# Designing a minibinder for a lipocalin-like protein

The target is a lipocalin-like domain-containing protein from Cytophagales.

Target sequence: MKRYLLSYTLLALTVLMAGSCKKPNSKPVSEIIRKVWTVNTVKENNTLVYTKGGASNIKTTYSKFKLDLSNTAQQTVRWTAIDDVTFVGNWTISSDNKKLTLTNLQPQPTGSNGTVEFNINGSPTETQLNLTRTTPDPKTGNTNNEYQLVNP

Starting binder: MPLPADYRSYAAYLRARMRWNERYMGRLMRRLQRESGAAAERLRRRLSRAHDRQLELDHRFERYHLQ

Folding the sequences together gives this model.
């Protein structure tokens, strides 16, 4: 009897403390991602080819990759690809927060007609944006690319 | 810079070069998974050169607005 009363009291306190935990960040994804993103890791066809600070990276040019979504006046993107070419255009997020689309890109990435789309993997945070390109990337030999992006 | 006189042939040539290089990099990547030491270092250098070639070929598509 006394053991159960003490255990019930501790359980009730734990539930109350757990119920008072703050919710995850409630900012819209479109605001969370308004940052400059660089690569932490890249997989090409599920093969890890780059890790930031890695000693034996297969594709070191990913150190040049930059996705700048930080323009506060408009949804303008500046995307620097692995060959140091910068594409300028606009970006949008789908209503379900599962797609990031770059449009009106100039110059046009090969085969893109000015549009490149990414699936957003999981939920972005202030420091991490995980993307999968929805089309093969000609610059990498038509691989299917998955990016772990970070800020800073 | 103006396109070559037969731009369909030039684009077809570049696509053929890129497809060959894509297959070549795939072969090198598979070999690299099986190698270590000096052999792996040689394969990484060959991959690096093939990667630079892919970027150069792709850049020509963008520079000349080829599709």
């Amino acid at each position: 009897m006394k053991r159960y009363l003490l255990s019930y009291t501790l359980l009730a306190l734990t539930v109350l403390m757990a119920g008072s935990c703050k919710k995850p960040n409630s900012k819209p994804v479109s605001e969370i991602i308004r940052k400059v993103w660089t690569v932490n890791t890249v997989k090409e066809n599920n093969t890890l080819v780059y890790t930031k600070g890695g000693a034996s990276n297969i594709k070191t040019t990913y150190s040049k990759f930059k996705l700048d979504l930080s323009n506060t006046a408009q949804q303008t993107v500046r995307w620097t690809a692995i060959d140091d070419v910068t594409f300028v255009g606009n970006w949008t997020i789908s209503s379900d927060n599962k797609k990031l689309t770059l449009t009106n890109l100039q110059p046009q990435p090969t085969g893109s007609n000015g549009t490149v789309e990414f699936n957003i993997n999981g939920s972005p945070t202030e420091t991490q944006l995980n993307l999968t390109r929805t089309t093969p990337d000609p610059k990498t030999g038509n691989t299917n690319n998955e990016y772990q992006l970070v800020n800073p | 810079m103006p396109l070559p006189a037969d731009y369909r042939s030039y684009a077809a040539y570049l696509r053929a070069r890129m497809r060959w290089n894509e297959r070549y990099m795939g072969r090198l990547m598979r070999r690299l998974q099986r190698e270590s030491g000096a052999a792996a270092e040689r394969l990484r250098r060959r991959l690096s050169r093939a990667h630079d070639r892919q970027l150069e070929l792709d850049h020509r598509f963008e520079r000349y607005h080829l599709q």

All structures and binding effects described here are computed predictions, and none has been measured.

## Binder helix 1

Problem: If M29R were the only difference from the starting design, would predicted binding remain the same?

Solution: No, it would increase. Binder Met29 rests against target Thr47 and Ile58, whereas arginine forms a salt bridge with target Glu44 and hydrogen-bonds to the Thr140 backbone. Binder Arg44 and Ser48 now cover Ile58, although Leu32 loses its hold there and His51 its hydrogen bond to target Thr61. A long, positive side chain seems to suit this polar spot. The mutant becomes the running best.

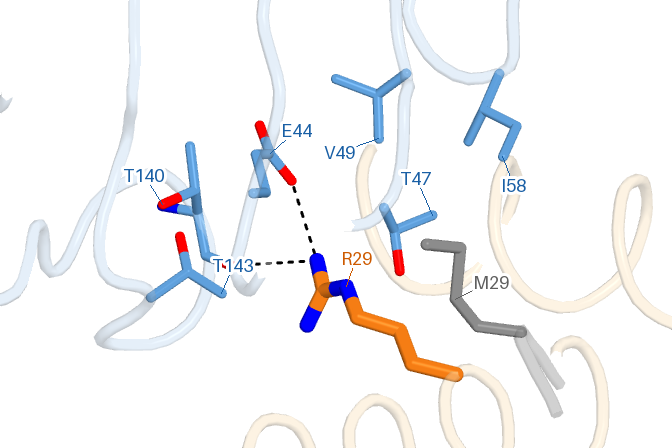
M29R near target Glu44, Thr47, Ile58 and Thr140, with the old side chain gray, the new one orange and target residues blue. The close-ups each come from a single predicted structure, whose polar contacts are dashed; a bond that most other predictions lack is treated as absent in the text.

Problem: What is the predicted verdict on E22K?

Solution: Strongly detrimental. Binder Glu22 lies against target Gly141 and Asn142 and hydrogen-bonds to the latter. With lysine, no reliable bound arrangement emerges, so its contacts cannot be read. A long, positive side chain may be unwelcome beside this loop.

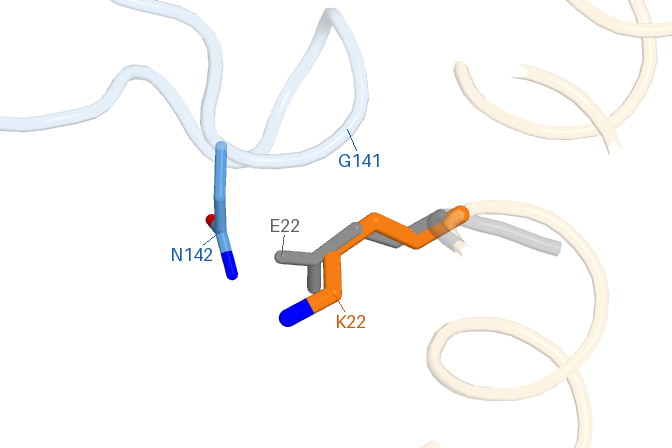
E22K beside target Gly141 and Asn142.

Problem: Is the E22A mutant predicted to bind less well than the running best?

Solution: No, it binds better in the model. Alanine gives up the hydrogen bond to target Asn142 but still touches Gly141, which binder Met25 now reaches too, while binder Asp58 leaves target Pro138. Glycine has no side chain, so a small partner plausibly lets the helix settle against the loop. E22A is carried forward.

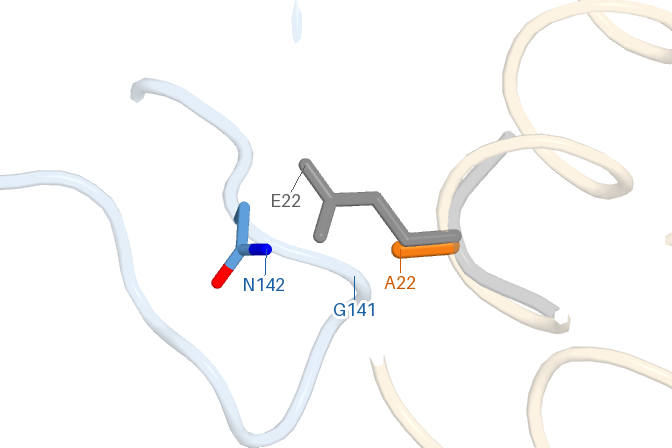
E22A beside target Gly141 and Asn142.

## Binder helix 2 and the loops around target Asp83 and Thr110

Problem: If H59R/H65Q were the only difference from the running best, would predicted binding remain the same?

Solution: No, it would increase. Binder His59 only grazes target Asp83 and Val85, while arginine lies against Asp83, where positive charge may help. Position 65 makes no lasting target contact with either residue. Binder Arg15 gains target Thr110, and binder Glu62 loses target Pro109. Neither replacement is tested alone, so they share the credit, and both are kept.

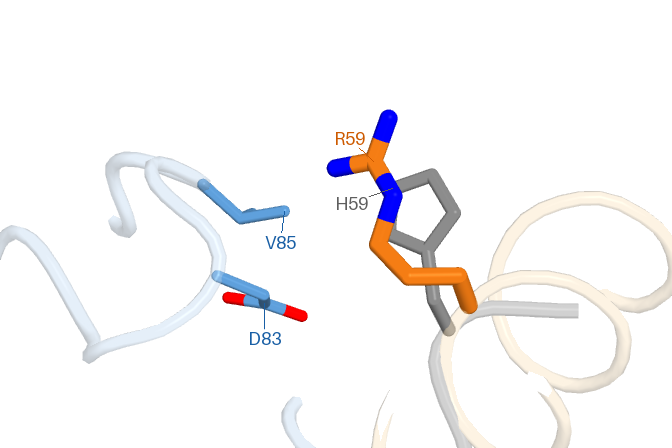
H59R near target Asp83 and Val85.

Problem: What is the predicted verdict on L55M?

Solution: Beneficial. Binder Leu55 contacts target Ile82 and Lys139. Methionine keeps Ile82 and trades Lys139 for Lys59 and Asp83, while neighboring binder Gln54 picks up target Lys139 and Thr140. A flexible, unbranched side chain probably fits this partly hydrophobic patch more easily. L55M joins the running best.

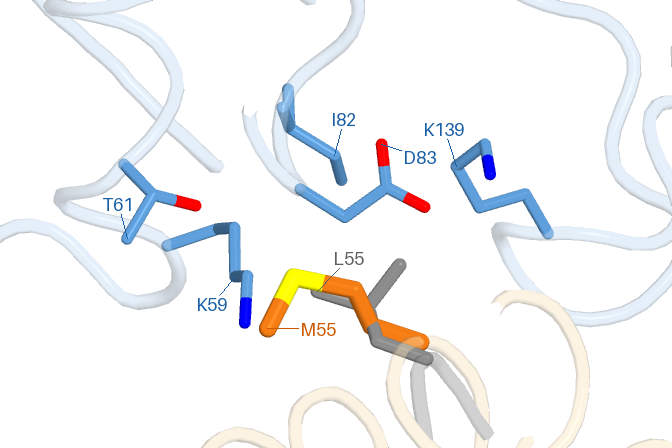
L55M among target Lys59, Ile82, Asp83 and Lys139.

Problem: Is the F61L mutant predicted to bind less well than the running best?

Solution: No, about as well. Binder Phe61 leans on target Thr110, which the smaller leucine scarcely reaches, and binder Arg15 loses that residue too. These contacts apparently contribute little. Phe61 stays.

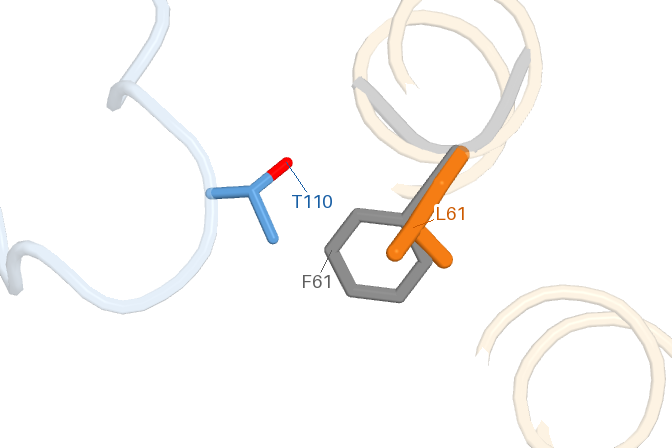
F61L beside target Thr110.

Problem: If R15Q were the only difference from the running best, would predicted binding remain the same?

Solution: Yes, roughly. In helix 1, binder Arg15 touches target Thr110, whereas glutamine finds no lasting partner. Binder Met55 gains target Lys139. The arginine's charge and reach seem dispensable, but with nothing to show for it the replacement is dropped.

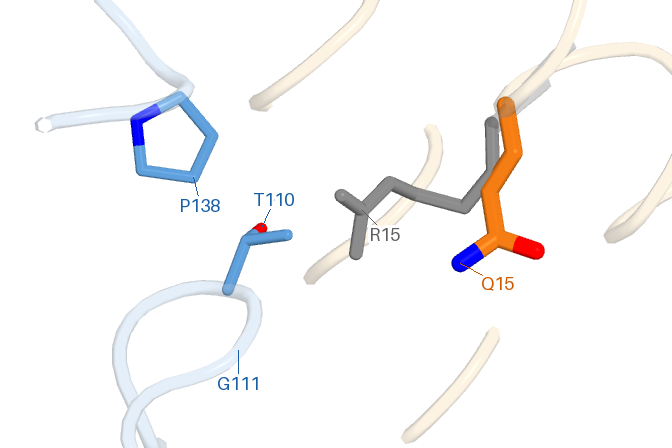
R15Q near target Thr110, Gly111 and Pro138.

## Around target Ile58, and across to Thr110

Problem: What is the predicted verdict on S48M?

Solution: Neutral. Binder Ser48 both touches target Ile58 and hydrogen-bonds to its backbone. Methionine keeps only the packing, and its larger nonpolar surface may make up for the missing bond. Ser48 stays.

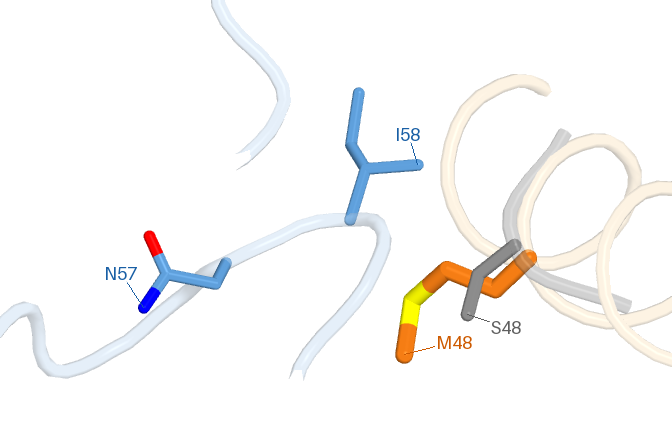
S48M beside target Asn57 and Ile58.

Problem: Is the R44L mutant predicted to bind less well than the running best?

Solution: Yes, far less well. Binder Arg44 lies along target Ile58 and hydrogen-bonds to the Ser56 backbone. Leucine merely touches Ser56. Shorter and without a polar tip, it appears unable to do either of arginine's jobs, and it is set aside.

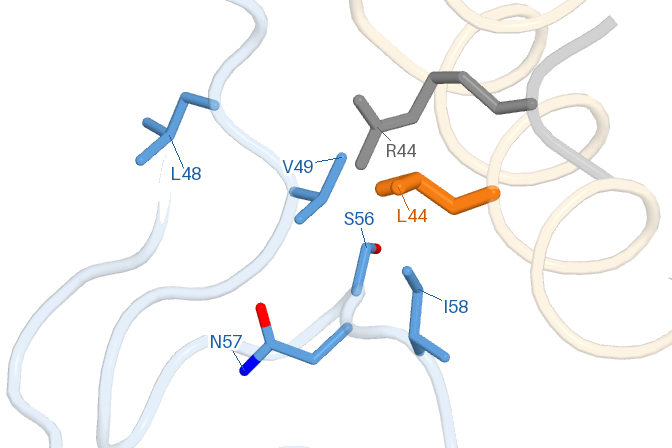
R44L near target Ser56, Asn57 and Ile58.

Problem: If F61I were the only difference from the running best, would predicted binding remain the same?

Solution: Yes, about the same. Isoleucine meets target Thr110 as phenylalanine does. Binder Gln67 gains hydrogen bonds to the backbone of target Gln108 and Gly111, while binder Arg15, Gln54 and Leu66 lose target Thr110, Thr140 and Pro107, respectively. As with leucine, the ring appears optional, though Phe61 is retained.

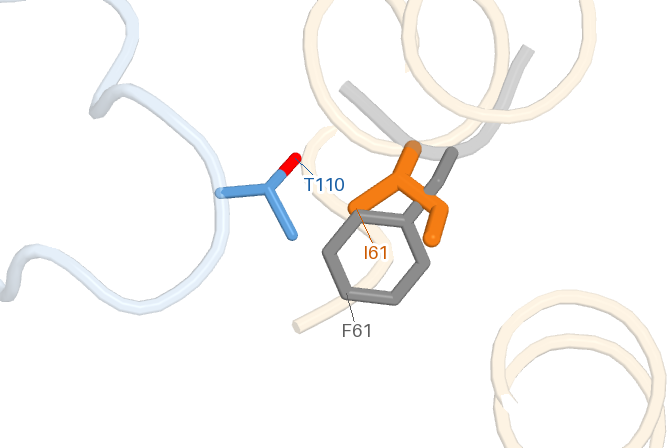
F61I beside target Thr110.

Problem: What is the predicted verdict on L47Q?

Solution: Strongly detrimental. Binder Leu47 makes hydrophobic contact with target Ile58, but glutamine holds on to nothing and the binder shifts on the target. Binder Arg29 loses its links to target Glu44 and Thr140, and binder Arg44 its bond to target Ser56. The leucine probably anchors the position these polar contacts need, so it stays.

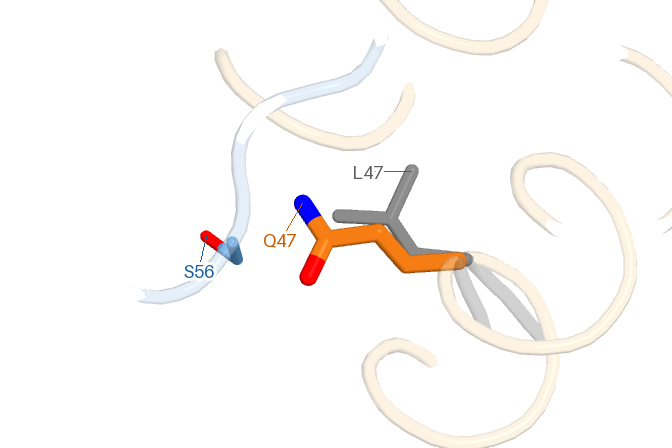
L47Q near target Ser56, with the old binder overlaid on the new pose.

## The target's lysines and the neighboring surface

Problem: Is the D52E/E62R mutant predicted to bind less well than the running best?

Solution: Yes, less well. Binder Asp52 forms a salt bridge with target Lys59, which the longer glutamate hardly touches. Binder Glu62, though close to the like-charged target Asp83, bridges to Lys139, hydrogen-bonds to Thr110 and rests on Phe87. Arginine exchanges all this for a salt bridge with Asp83, and binder Asp58 also loses its bridge to target Lys139. Pairing with the lysines seems the better bargain, but the blame cannot be divided. Neither replacement is kept.

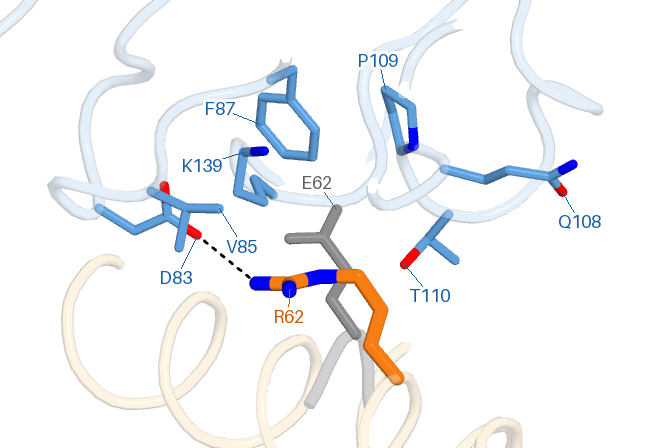
E62R among target Asp83, Phe87, Thr110 and Lys139.

Problem: If L32F were the only difference from the running best, would predicted binding remain the same?

Solution: Yes, essentially. Binder Leu32, in helix 1, only brushes target Thr47 and Ile58. Phenylalanine reaches both, and binder Gln33 gains a hydrogen bond to Thr47. However, binder Arg44 now touches target Ser56 without bonding to it, so gains and losses may cancel. Leu32 stays.

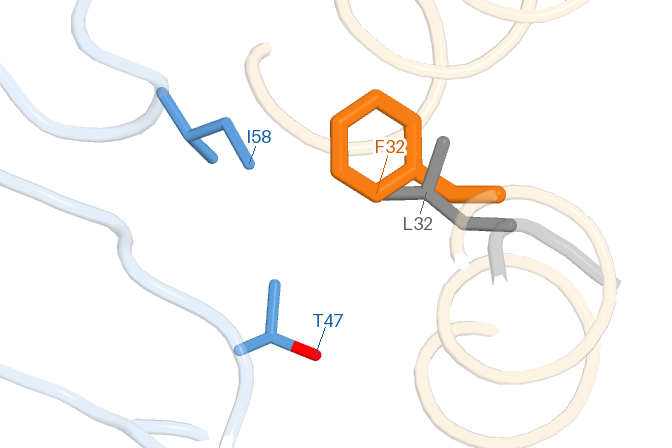
L32F beside target Thr47 and Ile58.

Problem: What is the predicted verdict on A22N/F61D?

Solution: Strongly detrimental. Asparagine still meets target Gly141, but binder Met25 no longer does. Aspartate at binder position 61 hardly reaches target Thr110, and binder Arg15 and Gln54 lose target Thr110 and Lys139, respectively. Extra bulk at 22, another negative charge near binder Asp58 and Glu62, or two weaker helix formers could be responsible. The causes cannot be separated, and both replacements are dropped.

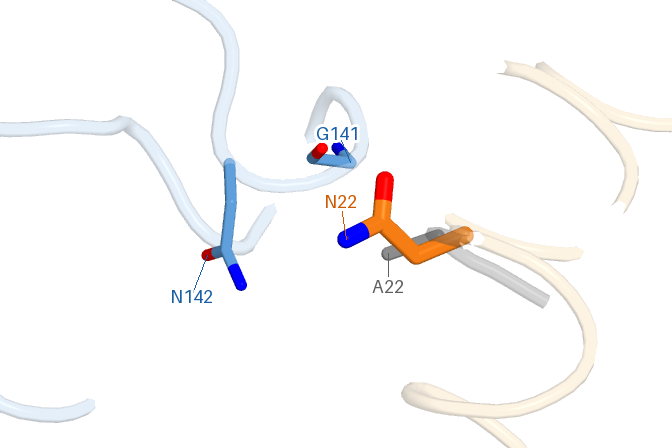
A22N beside target Gly141 and Asn142.

Problem: Is the M55F mutant predicted to bind less well than the running best?

Solution: Yes, much less well. Like methionine, phenylalanine contacts target Lys59 and Ile82, but it swaps Asp83 for Lys139. Binder Arg44 loses its bond to target Ser56, and binder Gln54 leaves target Thr140. Since methionine also outdoes leucine, the site seems to reward flexibility over a rigid ring or a branch. Met55 stays.

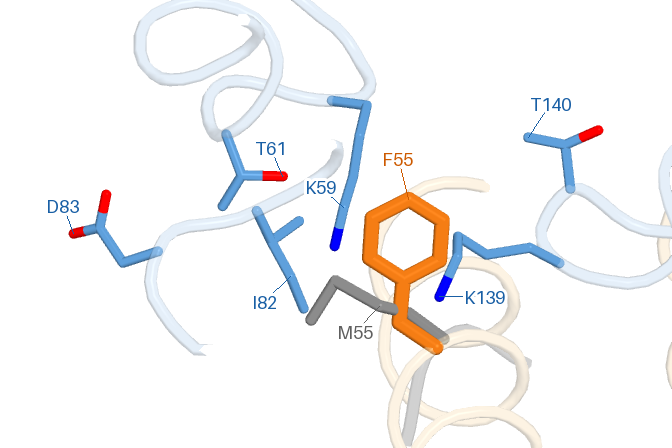
M55F among target Lys59, Ile82, Asp83 and Lys139.

## Along the length of binder helix 2

Problem: If L66I were the only difference from the running best, would predicted binding remain the same?

Solution: Yes, more or less. At the end of the helix, binder Leu66 sits against target Pro107, and isoleucine does likewise. Either nonpolar shape apparently serves, and Leu66 is retained.

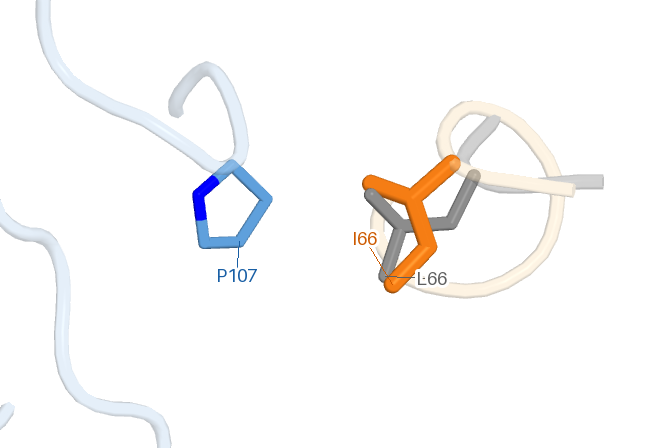
L66I beside target Pro107.

Problem: What is the predicted verdict on R59P?

Solution: Strongly detrimental. In the running best, binder Arg59 only skims target Asp83, and proline actually makes fuller contact. Yet binder His51 loses its packing against target Glu44, and binder Gln54 leaves target Thr140 and Gly141. Proline cannot donate the backbone hydrogen bond a helix needs, so it likely distorts this stretch. Arg59 stays.

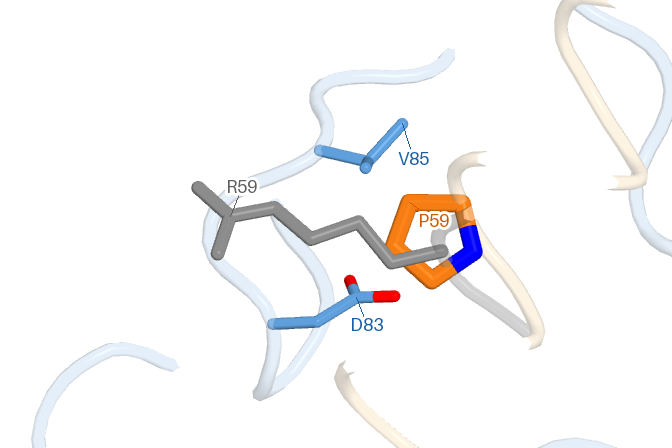
R59P near target Asp83 and Val85.

Problem: Is the Q54M/L66G mutant predicted to bind less well than the running best?

Solution: Yes, far less well. Binder Gln54 hydrogen-bonds to the backbone of target Pro138 and lies along Lys139, Thr140 and Gly141. Methionine stays against this loop but cannot make that bond. Glycine at binder position 66 abandons target Pro107 and may loosen the helix end. Binder Arg15 and Met18 also lose target Thr110 and Pro138, respectively. Either replacement could account for the drop, and neither is kept.

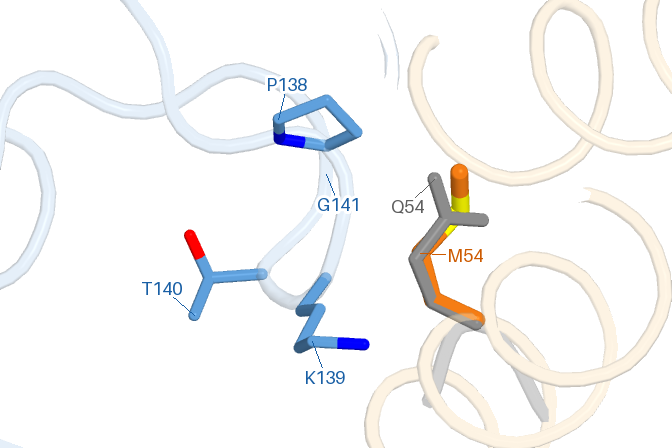
Q54M along target Pro138, Lys139, Thr140 and Gly141.

Problem: If R44M were the only difference from the running best, would predicted binding remain the same?

Solution: No, it would decrease. Methionine preserves binder Arg44's contact with target Ile58 but not its hydrogen bond to Ser56, and binder Met55 loses target Lys59. The decline is milder than with leucine, which suggests that both length and a polar tip count here. Arg44 stays.

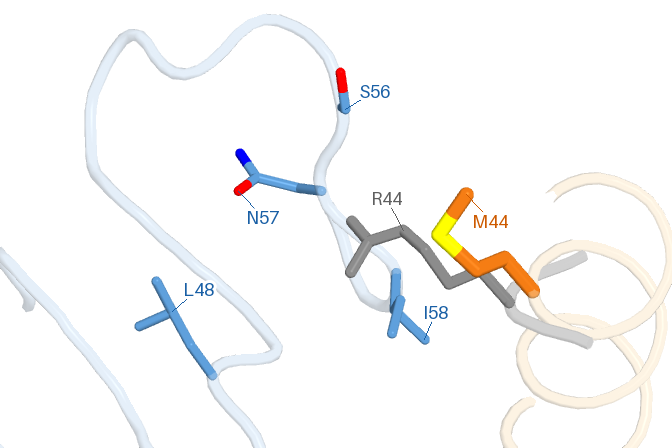
R44M near target Ser56, Asn57 and Ile58.

## The whole interface

The best design overall carries E22A/M29R/L55M/H59R/H65Q. It is predicted to bind far better than the starting design, and its interface is modelled with confidence.

Final binder: MPLPADYRSYAAYLRARMRWNARYMGRLRRRLQRESGAAAERLRRRLSRAHDRQMELDRRFERYQLQ

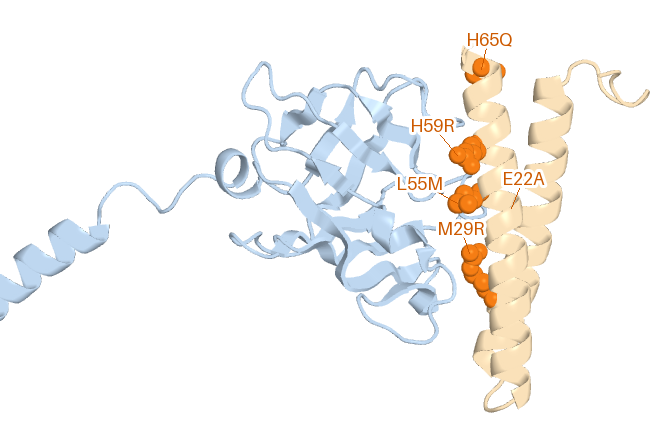
The final complex, with the target pale blue, the binder pale orange and the side chains that differ from the start as orange spheres.

Around target Ile58, the predictions favor a hydrophobic leucine at binder position 47 and an arginine at 44 that can reach the Ser56 backbone. They favor arginine at binder position 29 to join target Glu44 and Thr140, small alanine at 22 opposite target Gly141, and flexible methionine at 55 against target Ile82.

The modelled interface also uses binder His51 against target Glu44, binder Gln54 against the Pro138 backbone, and acidic binder residues 52, 58 and 62 against target Lys59 and Lys139. None of these is replaced alone, so their individual worth is less certain, as is that of binder Arg59 and Gln65. Binder positions 15, 32, 48, 61 and 66 tolerate the single replacements tried.

The predictions argue against lysine at binder position 22, nonpolar replacements at 44, polar glutamine at 47, a bulky ring at 55 and proline within the helix at 59.